The starting design is a 73-residue minibinder that lays two helices against an SCP2 domain-containing protein from Actinomycetota.

Target sequence: MSPGSGSESVAEPSGITALIDGLVRQNLRRDPTRRLLRADVVTIEAVDADVSVSILPSDGGIAVVDGRDPGARVVVSASSTKLLELAGAPLRFGLPDVFSRAGRAVIGDLLARRIRVRGLVRHLGTVRRLTVLLSAR

Starting design: SRQAMEAFRQAMEKFRQEVKAKTKQKIAETEARLGKGTPEAERKVKALREELPKTLKAMPELLPRVLGQMAAD

In silico complex, binder last:
């Protein structure tokens, strides 16, 4: 008889979800202006790991949860490598800095479709705020 | 804080293990579907094996910056 077998009511988040959650928490702490607007629902897909993460404005902050959100205005799809490189790239005006090698590499990856952003043109404000929110810089 | 730094480091390690495990799974599935030793299977498996080290290298490059920010709190 095992009375503790029902204690797992919620699956643990994926590593990338926990990582993004930690990054968001740290960025909001060090720079509270790095926030999303109410409608900025975003999904991030790490295509090599077959995992997705959604980032949702919520009461008092930002929720980071496993999985896709069908209401996402912006969906970023890339390999784990490219997502990490994007987070580390220098920014200028909230976008990859063309005057840096890393920024130019991100732009090249967008043009080559190694990083794909659904909603890039229609929701550029969301994309800019997301880029700033998730930047390690 | 020390607690936030450890949680972030653990999240990165978990992500690393998930990418490794998924890559191994995709290799096994590719060989099962296409037949081990066939030219198409070997090409796809080679691509998967070559990509994994690039991903694993990128992970430690991000970590010191974020942990440094957490430590400055």
């Amino acid at each position: 008889m095992s009375p503790g077998s029902g204690s797992e009511s919620v699956a643990e988040p994926s590593g990338i979800t926990a990582l993004i959650d930690g990054l968001v928490r740290q960025n909001l702490r060090r720079d509270p202006t790095r926030r999303l607007l109410r409608a900025d629902v975003v999904t991030i897909e790490a295509v090599d790991a077959d995992v997705s993460v959604s980032i949702l404005p919520s009461d008092g902050g930002i929720a980071v949860v496993d999985g896709r959100d069908p209401g996402a205005r912006v969906v970023v799809s890339a390999s784990s490598t490219k997502l990490l490189e994007l987070a580390g790239a220098p920014l200028r005006f909230g976008l990859p800095d063309v005057f840096s090698r890393a920024g130019r590499a991100v732009i090249g990856d967008l043009l080559a479709r190694r990083i794909r952003v659904r909603g890039l043109v229609r929701h550029l404000g969301t994309v800019r705020r997301l880029t700033v929110l998730l930047s390690a810089r | 804080s020390r607690q936030a730094m450890e949680a972030f480091r653990q999240a990165m390690e978990k992500f690393r293990q998930e990418v490794k495990a998924k890559t191994k799974q995709k290799i096994a599935e590719t060989e099962a579907r296409l037949g081990k030793g066939t030219p198409e299977a070997e090409r796809k498996v080679k691509a998967l094996r070559e990509e994994l080290p690039k991903t694993l290298k990128a992970m430690p490059e991000l970590l010191p910056r974020v942990l440094g920010q957490m430590a400055a709190d």

On the binder's first helix, Phe8, Ala11, Met12 and Phe15 gather around target Leu19, while Lys26 reaches the target's Val47–Asp50 segment. The second helix runs past target Thr81, Leu84 and Ala87 toward Ala136 and Arg137, and the binder's tail meets target Gln26, Arg29 and Arg30. Every structure and outcome here comes from computation, and no binding has been measured. Each mutant is compared with the parent sequence, the best design up to that point. Residues are the binder's unless assigned to the target.

Arg65→Leu outperforms the starting design in silico and becomes the parent sequence. Arg65, on the second helix, lies against target Ala136 and Arg137, bringing two positive charges together. Leucine keeps the Ala136 contact without the charge, so relief of repulsion is the likely benefit.

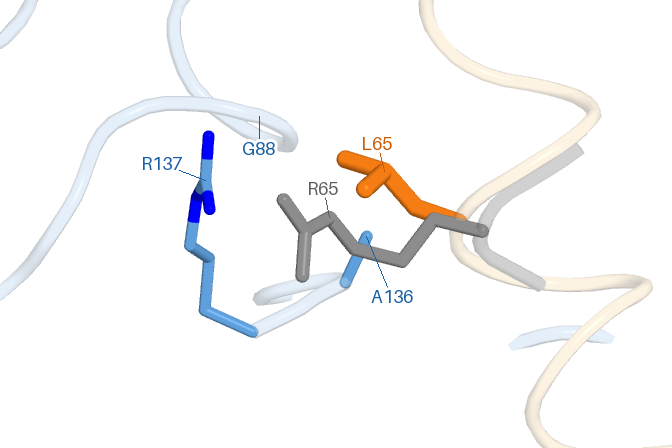
Arg65→Leu beside target Ala136 and Arg137, with the old side chain in gray, the new one in orange and target residues in blue. Here and below, any dashes link polar atoms that lie close in one sampled model; the text goes by what most predictions agree on, which may be fewer bonds.

Leu62→Ile performs on a par with the parent sequence and is not kept. Leucine rests on target Ala87, and its isomer also touches Ala136. Either hydrophobic shape seems to suit these small nonpolar neighbors.

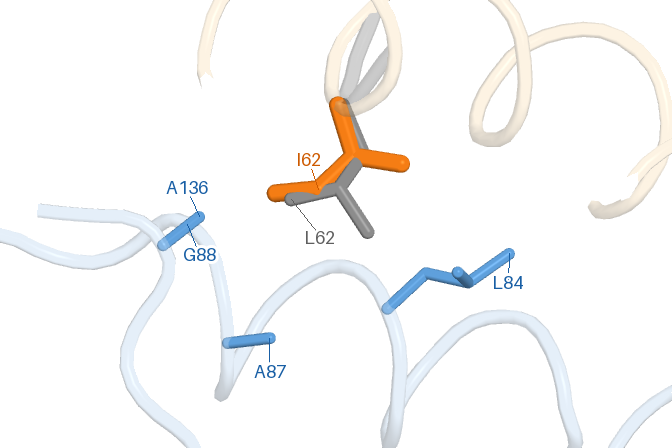
Leu62→Ile with target Ala87 and Ala136.

Gln17→Lys/Asp73→Asn leaves performance essentially unchanged. Position 17 has no lasting target contact as either residue. The terminal Asp73 hydrogen-bonds to target Gln26 and forms a salt bridge with Arg29, whereas neutral asparagine only grazes them, suggesting that these bonds contribute little.

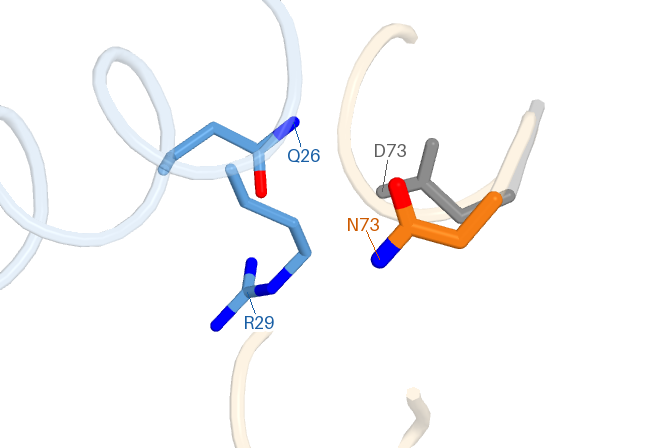
Asp73→Asn with target Gln26 and Arg29.

Gln10→Lys/Leu62→Ile matches the parent sequence. Position 10 stays clear of the target, and isoleucine simply takes over leucine's contact with target Ala87. Phe15 loses target Leu84 and Asp73 no longer lies against target Arg29, at no evident cost.

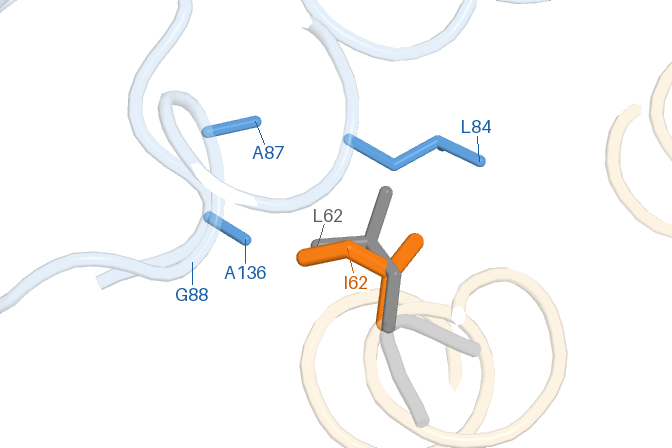
Leu62→Ile near target Leu84 and Ala87.

Phe15→Leu underperforms by a wide margin in silico. The phenyl ring, on the first helix, spans target Gly15, Ile16, Leu19, Ser80 and Leu84. The smaller side chain misses both target leucines, and Lys26 loses its salt bridge to target Asp50. Although Met12 picks up target Leu84, this hydrophobic site is probably left underfilled.

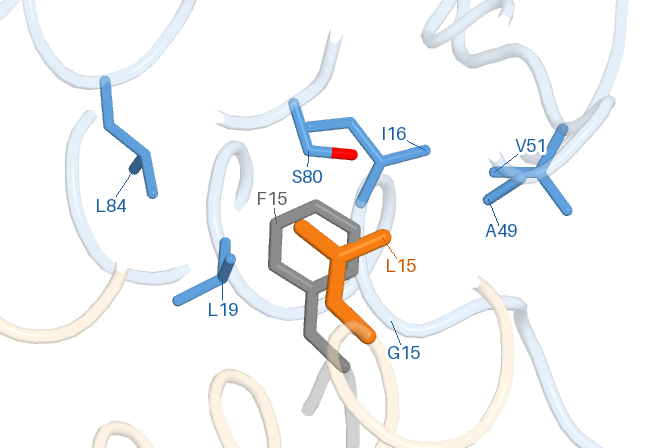
Phe15→Leu among target Gly15, Ile16, Leu19, Ser80 and Leu84.

With Met5→Gln/Asp73→Asn, performance holds level. Neither residue at position 5 engages the target consistently. Asn73 still leans on target Arg29 but gives up the salt bridge and the hydrogen bond to target Gln26, while Glu51 gains a hydrogen bond to target Ser79. The terminal charge again looks dispensable.

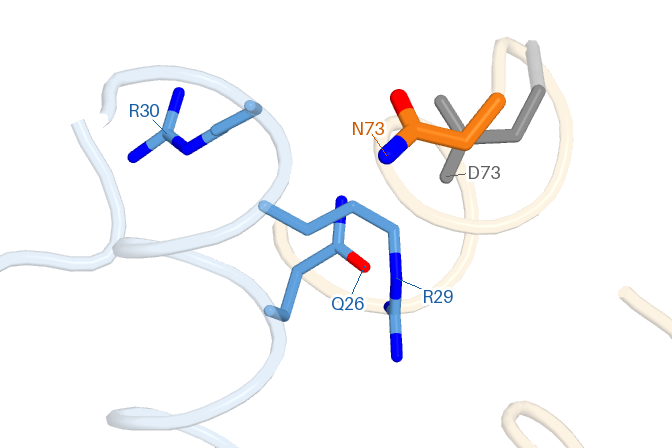
Asp73→Asn near target Gln26, Arg29 and Arg30.

The Glu51→Phe mutant severely underperforms in silico. Glu51, on the second helix, only brushes target Ser79 and Thr81. The ring instead meets target Asp48, while Phe15 loses target Leu19 and Leu84, and Thr55 loses target Ser80. A bulky nonpolar group at this polar edge may disturb the neighboring packing.

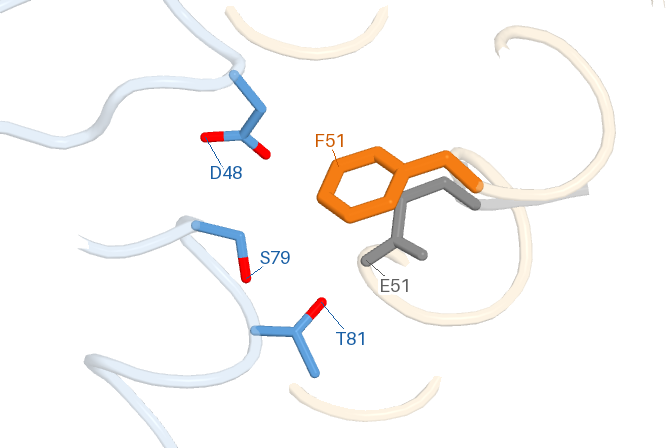
Glu51→Phe with target Asp48, Ser79 and Thr81.

Met5→Gln/Leu62→Ile neither outperforms nor underperforms the parent sequence. Position 5 remains away from the interface. Ile62 here reaches target Leu84 and Ala136 as well as Ala87, but the broader contact brings no predicted gain.

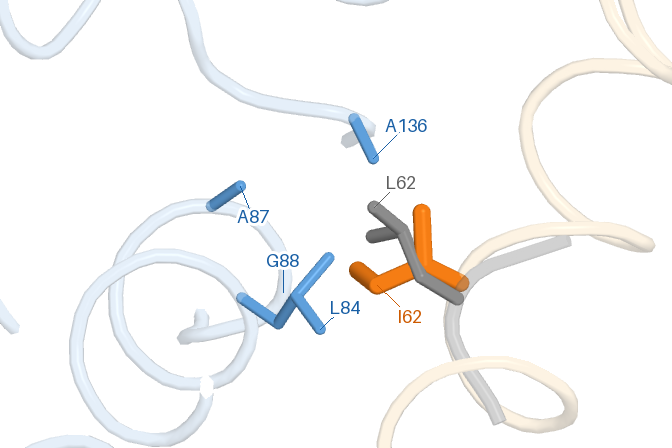
Leu62→Ile among target Leu84, Ala87 and Ala136.

Phe15→Tyr/Val19→Met underperforms in silico. Tyrosine keeps most of the ring's contacts and hydrogen-bonds to target Ser80, but loses Leu84. Methionine settles against target Asp48 and Ala49, which valine scarcely reaches, and Lys26 loses its bond to the backbone of target Val47. Either enlarged side chain could be crowding the site.

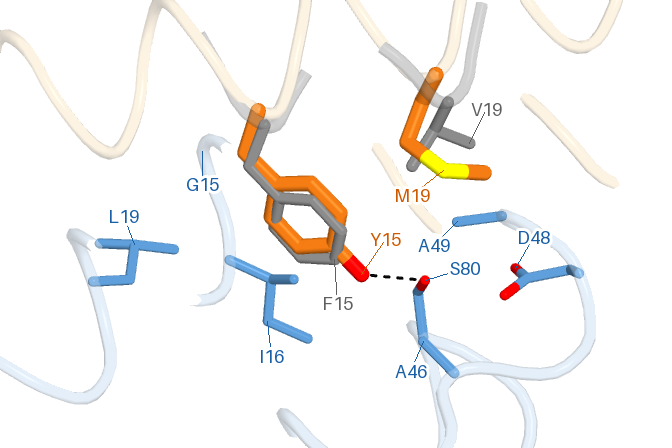
Phe15→Tyr/Val19→Met with target Leu19, Asp48, Ala49 and Ser80.

Phe15→Asn comes out about even with the parent sequence, though the binder shifts its pose. Of the ring's partners, asparagine retains only target Gly15 and Ser80, the latter through a hydrogen bond. Phe8 and Met12 leave target Leu19, while Val19 gains target Asp48 and Ala49. The new arrangement may compensate for the missing ring, but the contacts do not fully explain the tie.

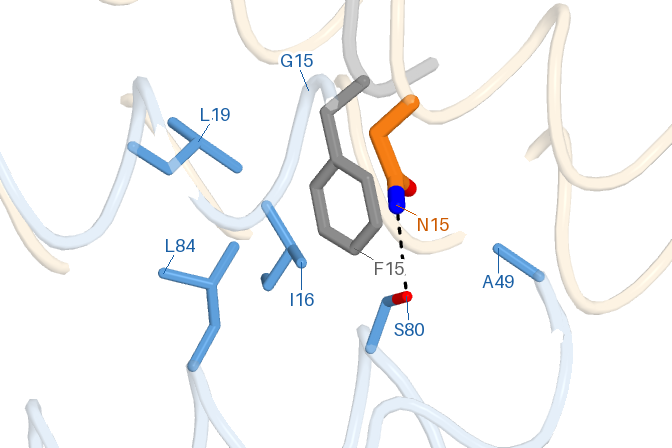
Phe15→Asn with target Gly15, Leu19 and Ser80.

For Phe15→Thr, the result is marked underperformance in silico. Threonine touches target Gly15, Ile16 and Leu19 and hydrogen-bonds to the backbone of the first two, but reaches neither Ser80 nor Leu84. Thr55 and Ala58 also lose their respective packing against those two target residues. In this pose, a short side chain apparently cannot bridge the two target helices.

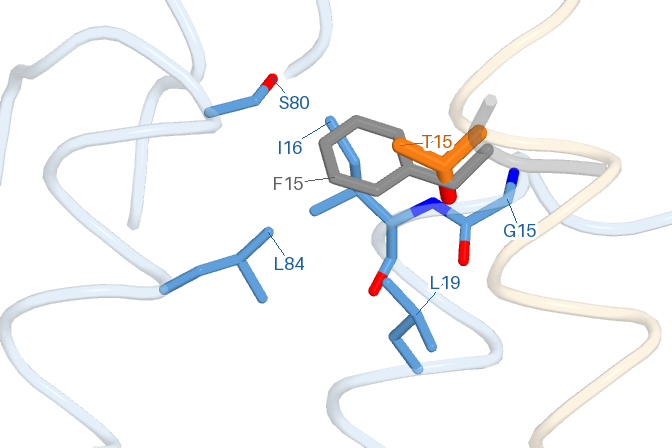
Phe15→Thr among target Gly15, Ile16, Leu19, Ser80 and Leu84.

Phe15→Thr/Leu62→Glu also falls far below the parent sequence. The pose moves, leaving Thr15 with only target Ile16, and Phe8 trades target Gly22 and Leu23 for Leu84. Charged Glu62 loses leucine's contact with target Ala87 and finds no stable partner. Because Thr15 is already costly alone, the glutamate's share is unclear.

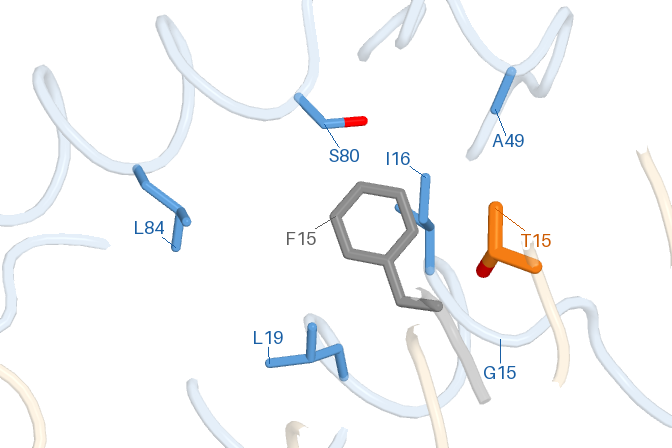
Phe15→Thr near target Ile16, Leu19 and Leu84.

Leu65→Arg/Asp73→Gln underperforms the parent sequence in silico. Arginine returns a positive charge to the vicinity of target Arg137. Gln73 keeps the hydrogen bond to target Gln26 and touches Arg29 and Arg30, but forms no salt bridge. Given the earlier single swap at position 65, renewed repulsion is the likelier cause, though Gln73 is not tested alone.

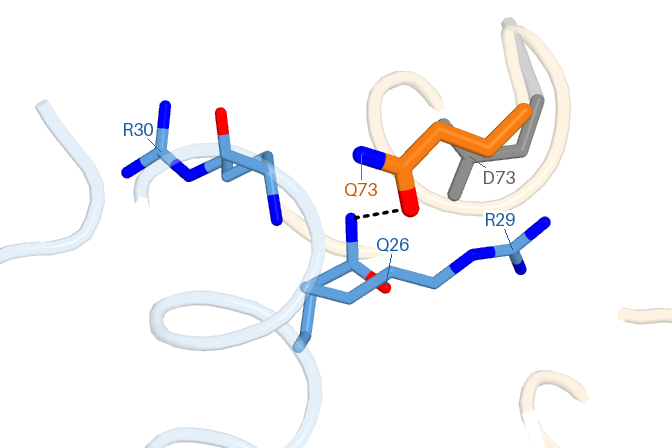
Asp73→Gln with target Gln26, Arg29 and Arg30.

Lys26→Pro underperforms drastically in silico, and the complex cannot be modelled with confidence. Lysine hydrogen-bonds to the backbone of target Val47 and Asp48 and pairs with Asp50. Proline can supply none of these bonds and tends to break helices, so lost contacts and a distorted first helix may both contribute.

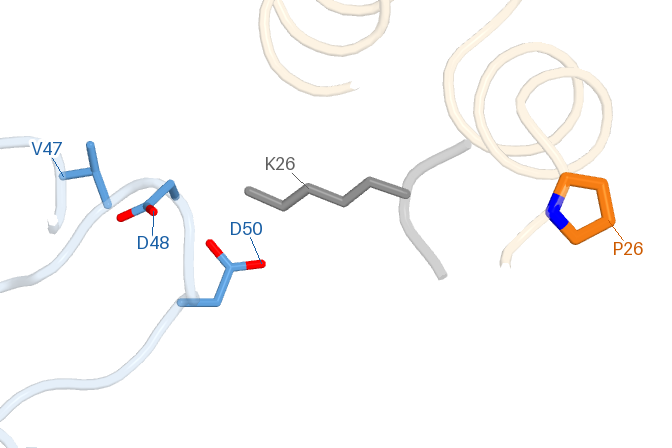
Lys26→Pro, laid onto the earlier design's pose, with target Val47, Asp48 and Asp50.

Lys20→Glu/Pro60→Ala outperforms the parent sequence in silico and replaces it. Neither position holds a target contact before or after, and Thr55 loses its packing against target Ser80, so the contacts do not account for the gain. Alanine may steady the second helix, and glutamate may improve the charge balance, but the two swaps are not tested separately.

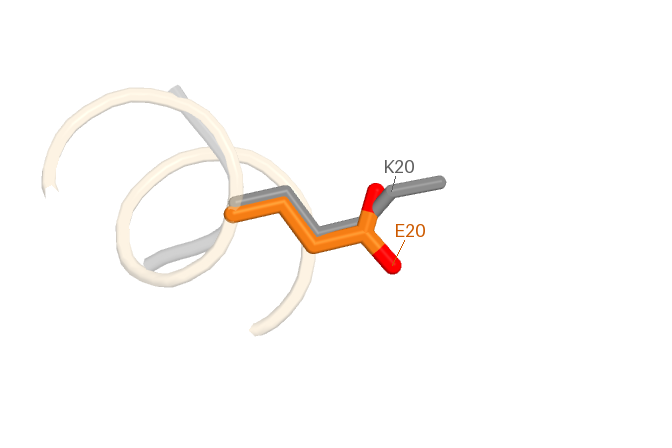
Lys20→Glu, with no target residue close enough to be drawn.

Leu62→Phe ties with the new parent sequence. The ring extends leucine's contact with target Ala87 to Leu23, Leu84, Gly88 and Ala136, while Phe15 loses target Leu84. There seems to be room for a larger hydrophobic group here, but no net reward.

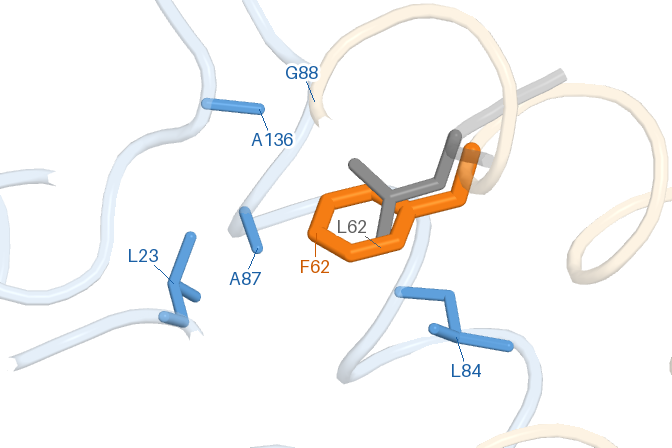
Leu62→Phe among target Leu23, Leu84, Ala87, Gly88 and Ala136.

Lys14→Tyr/Glu18→Leu makes no appreciable difference. The original first-helix residues lie against target Ser14 and hydrogen-bond to the backbone of target Pro13 and Gly15, respectively. Tyrosine just skims target Gly15, while leucine turns to target Ala49 and Val51. The new nonpolar packing may offset the lost polar bonds, or neither may matter much.

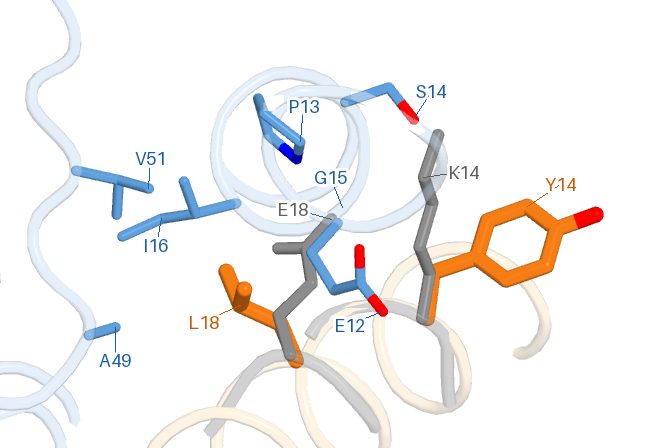
Lys14→Tyr/Glu18→Leu with target Pro13, Ser14, Gly15, Ala49 and Val51.

Leu65→Trp keeps pace with the parent sequence. Tryptophan retains the contact with target Ala136, adds a hydrogen bond to its backbone and lies against target Arg137. That two such different neutral residues perform alike suggests charge matters more than size here.

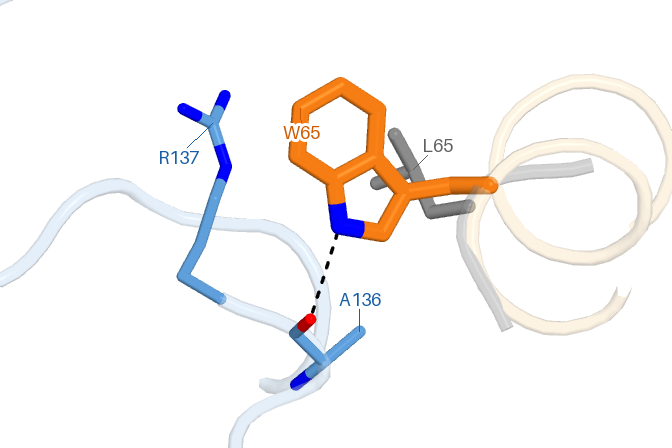
Leu65→Trp with target Ala136 and Arg137.

Val66→Ile gives much the same result as the parent sequence. Valine, on the second helix, touches target Leu23, and the extra carbon of isoleucine also reaches target Ala136. Valine appears sufficient for this nonpolar patch.

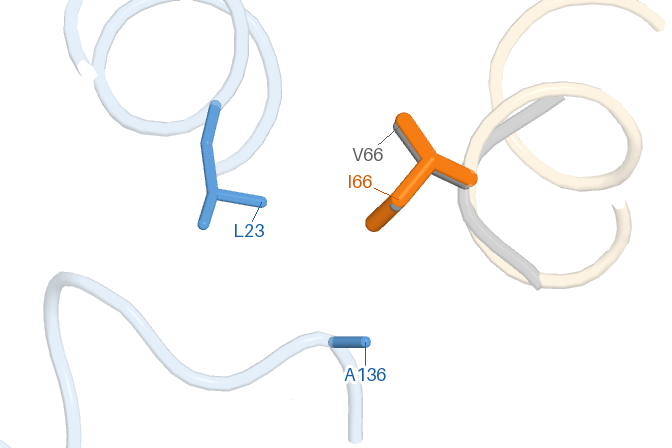
Val66→Ile with target Leu23 and Ala136.

The best design overall carries Lys20→Glu/Pro60→Ala/Arg65→Leu. It far outperforms the starting design in silico, and its interface is predicted with confidence.

Final design: SRQAMEAFRQAMEKFRQEVEAKTKQKIAETEARLGKGTPEAERKVKALREELPKTLKAMAELLPLVLGQMAAD

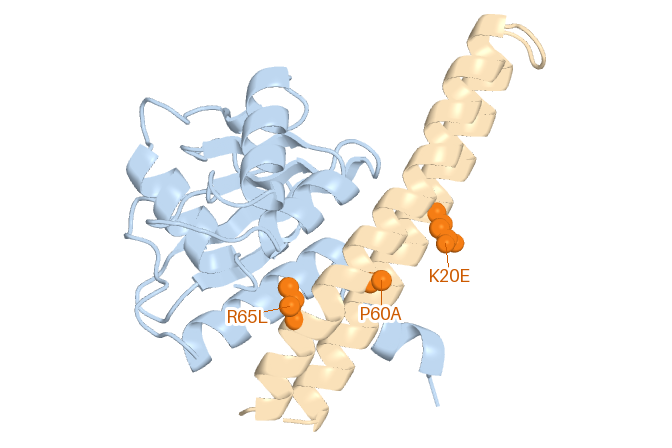
The whole final complex, with the target in pale blue, the binder in pale orange and side chains that differ from the start as orange spheres.

For this target, the predictions favor a hydrophobic face over its Leu19, Leu23 and Leu84, supplied by binder Phe8, Ala11, Met12, Phe15, Ala58, Met59 and Val66. Phenylalanine is the best-supported choice at position 15: leucine and threonine fare much worse, and asparagine draws level only in a shifted pose. Position 65 favors a neutral side chain, such as leucine or tryptophan, beside target Arg137. Position 62 accepts leucine, isoleucine or phenylalanine, and position 66 valine or isoleucine, with no predicted benefit from extra bulk.

At the polar margins, the models support keeping Lys26 by target Asp50 and Glu51 by target Thr81, while the charge at position 73 appears optional. Away from the interface, they favor Glu20 and Ala60 as a pair. They argue against proline at 26, phenylalanine at 51, arginine at 65, and Tyr15 combined with Met19.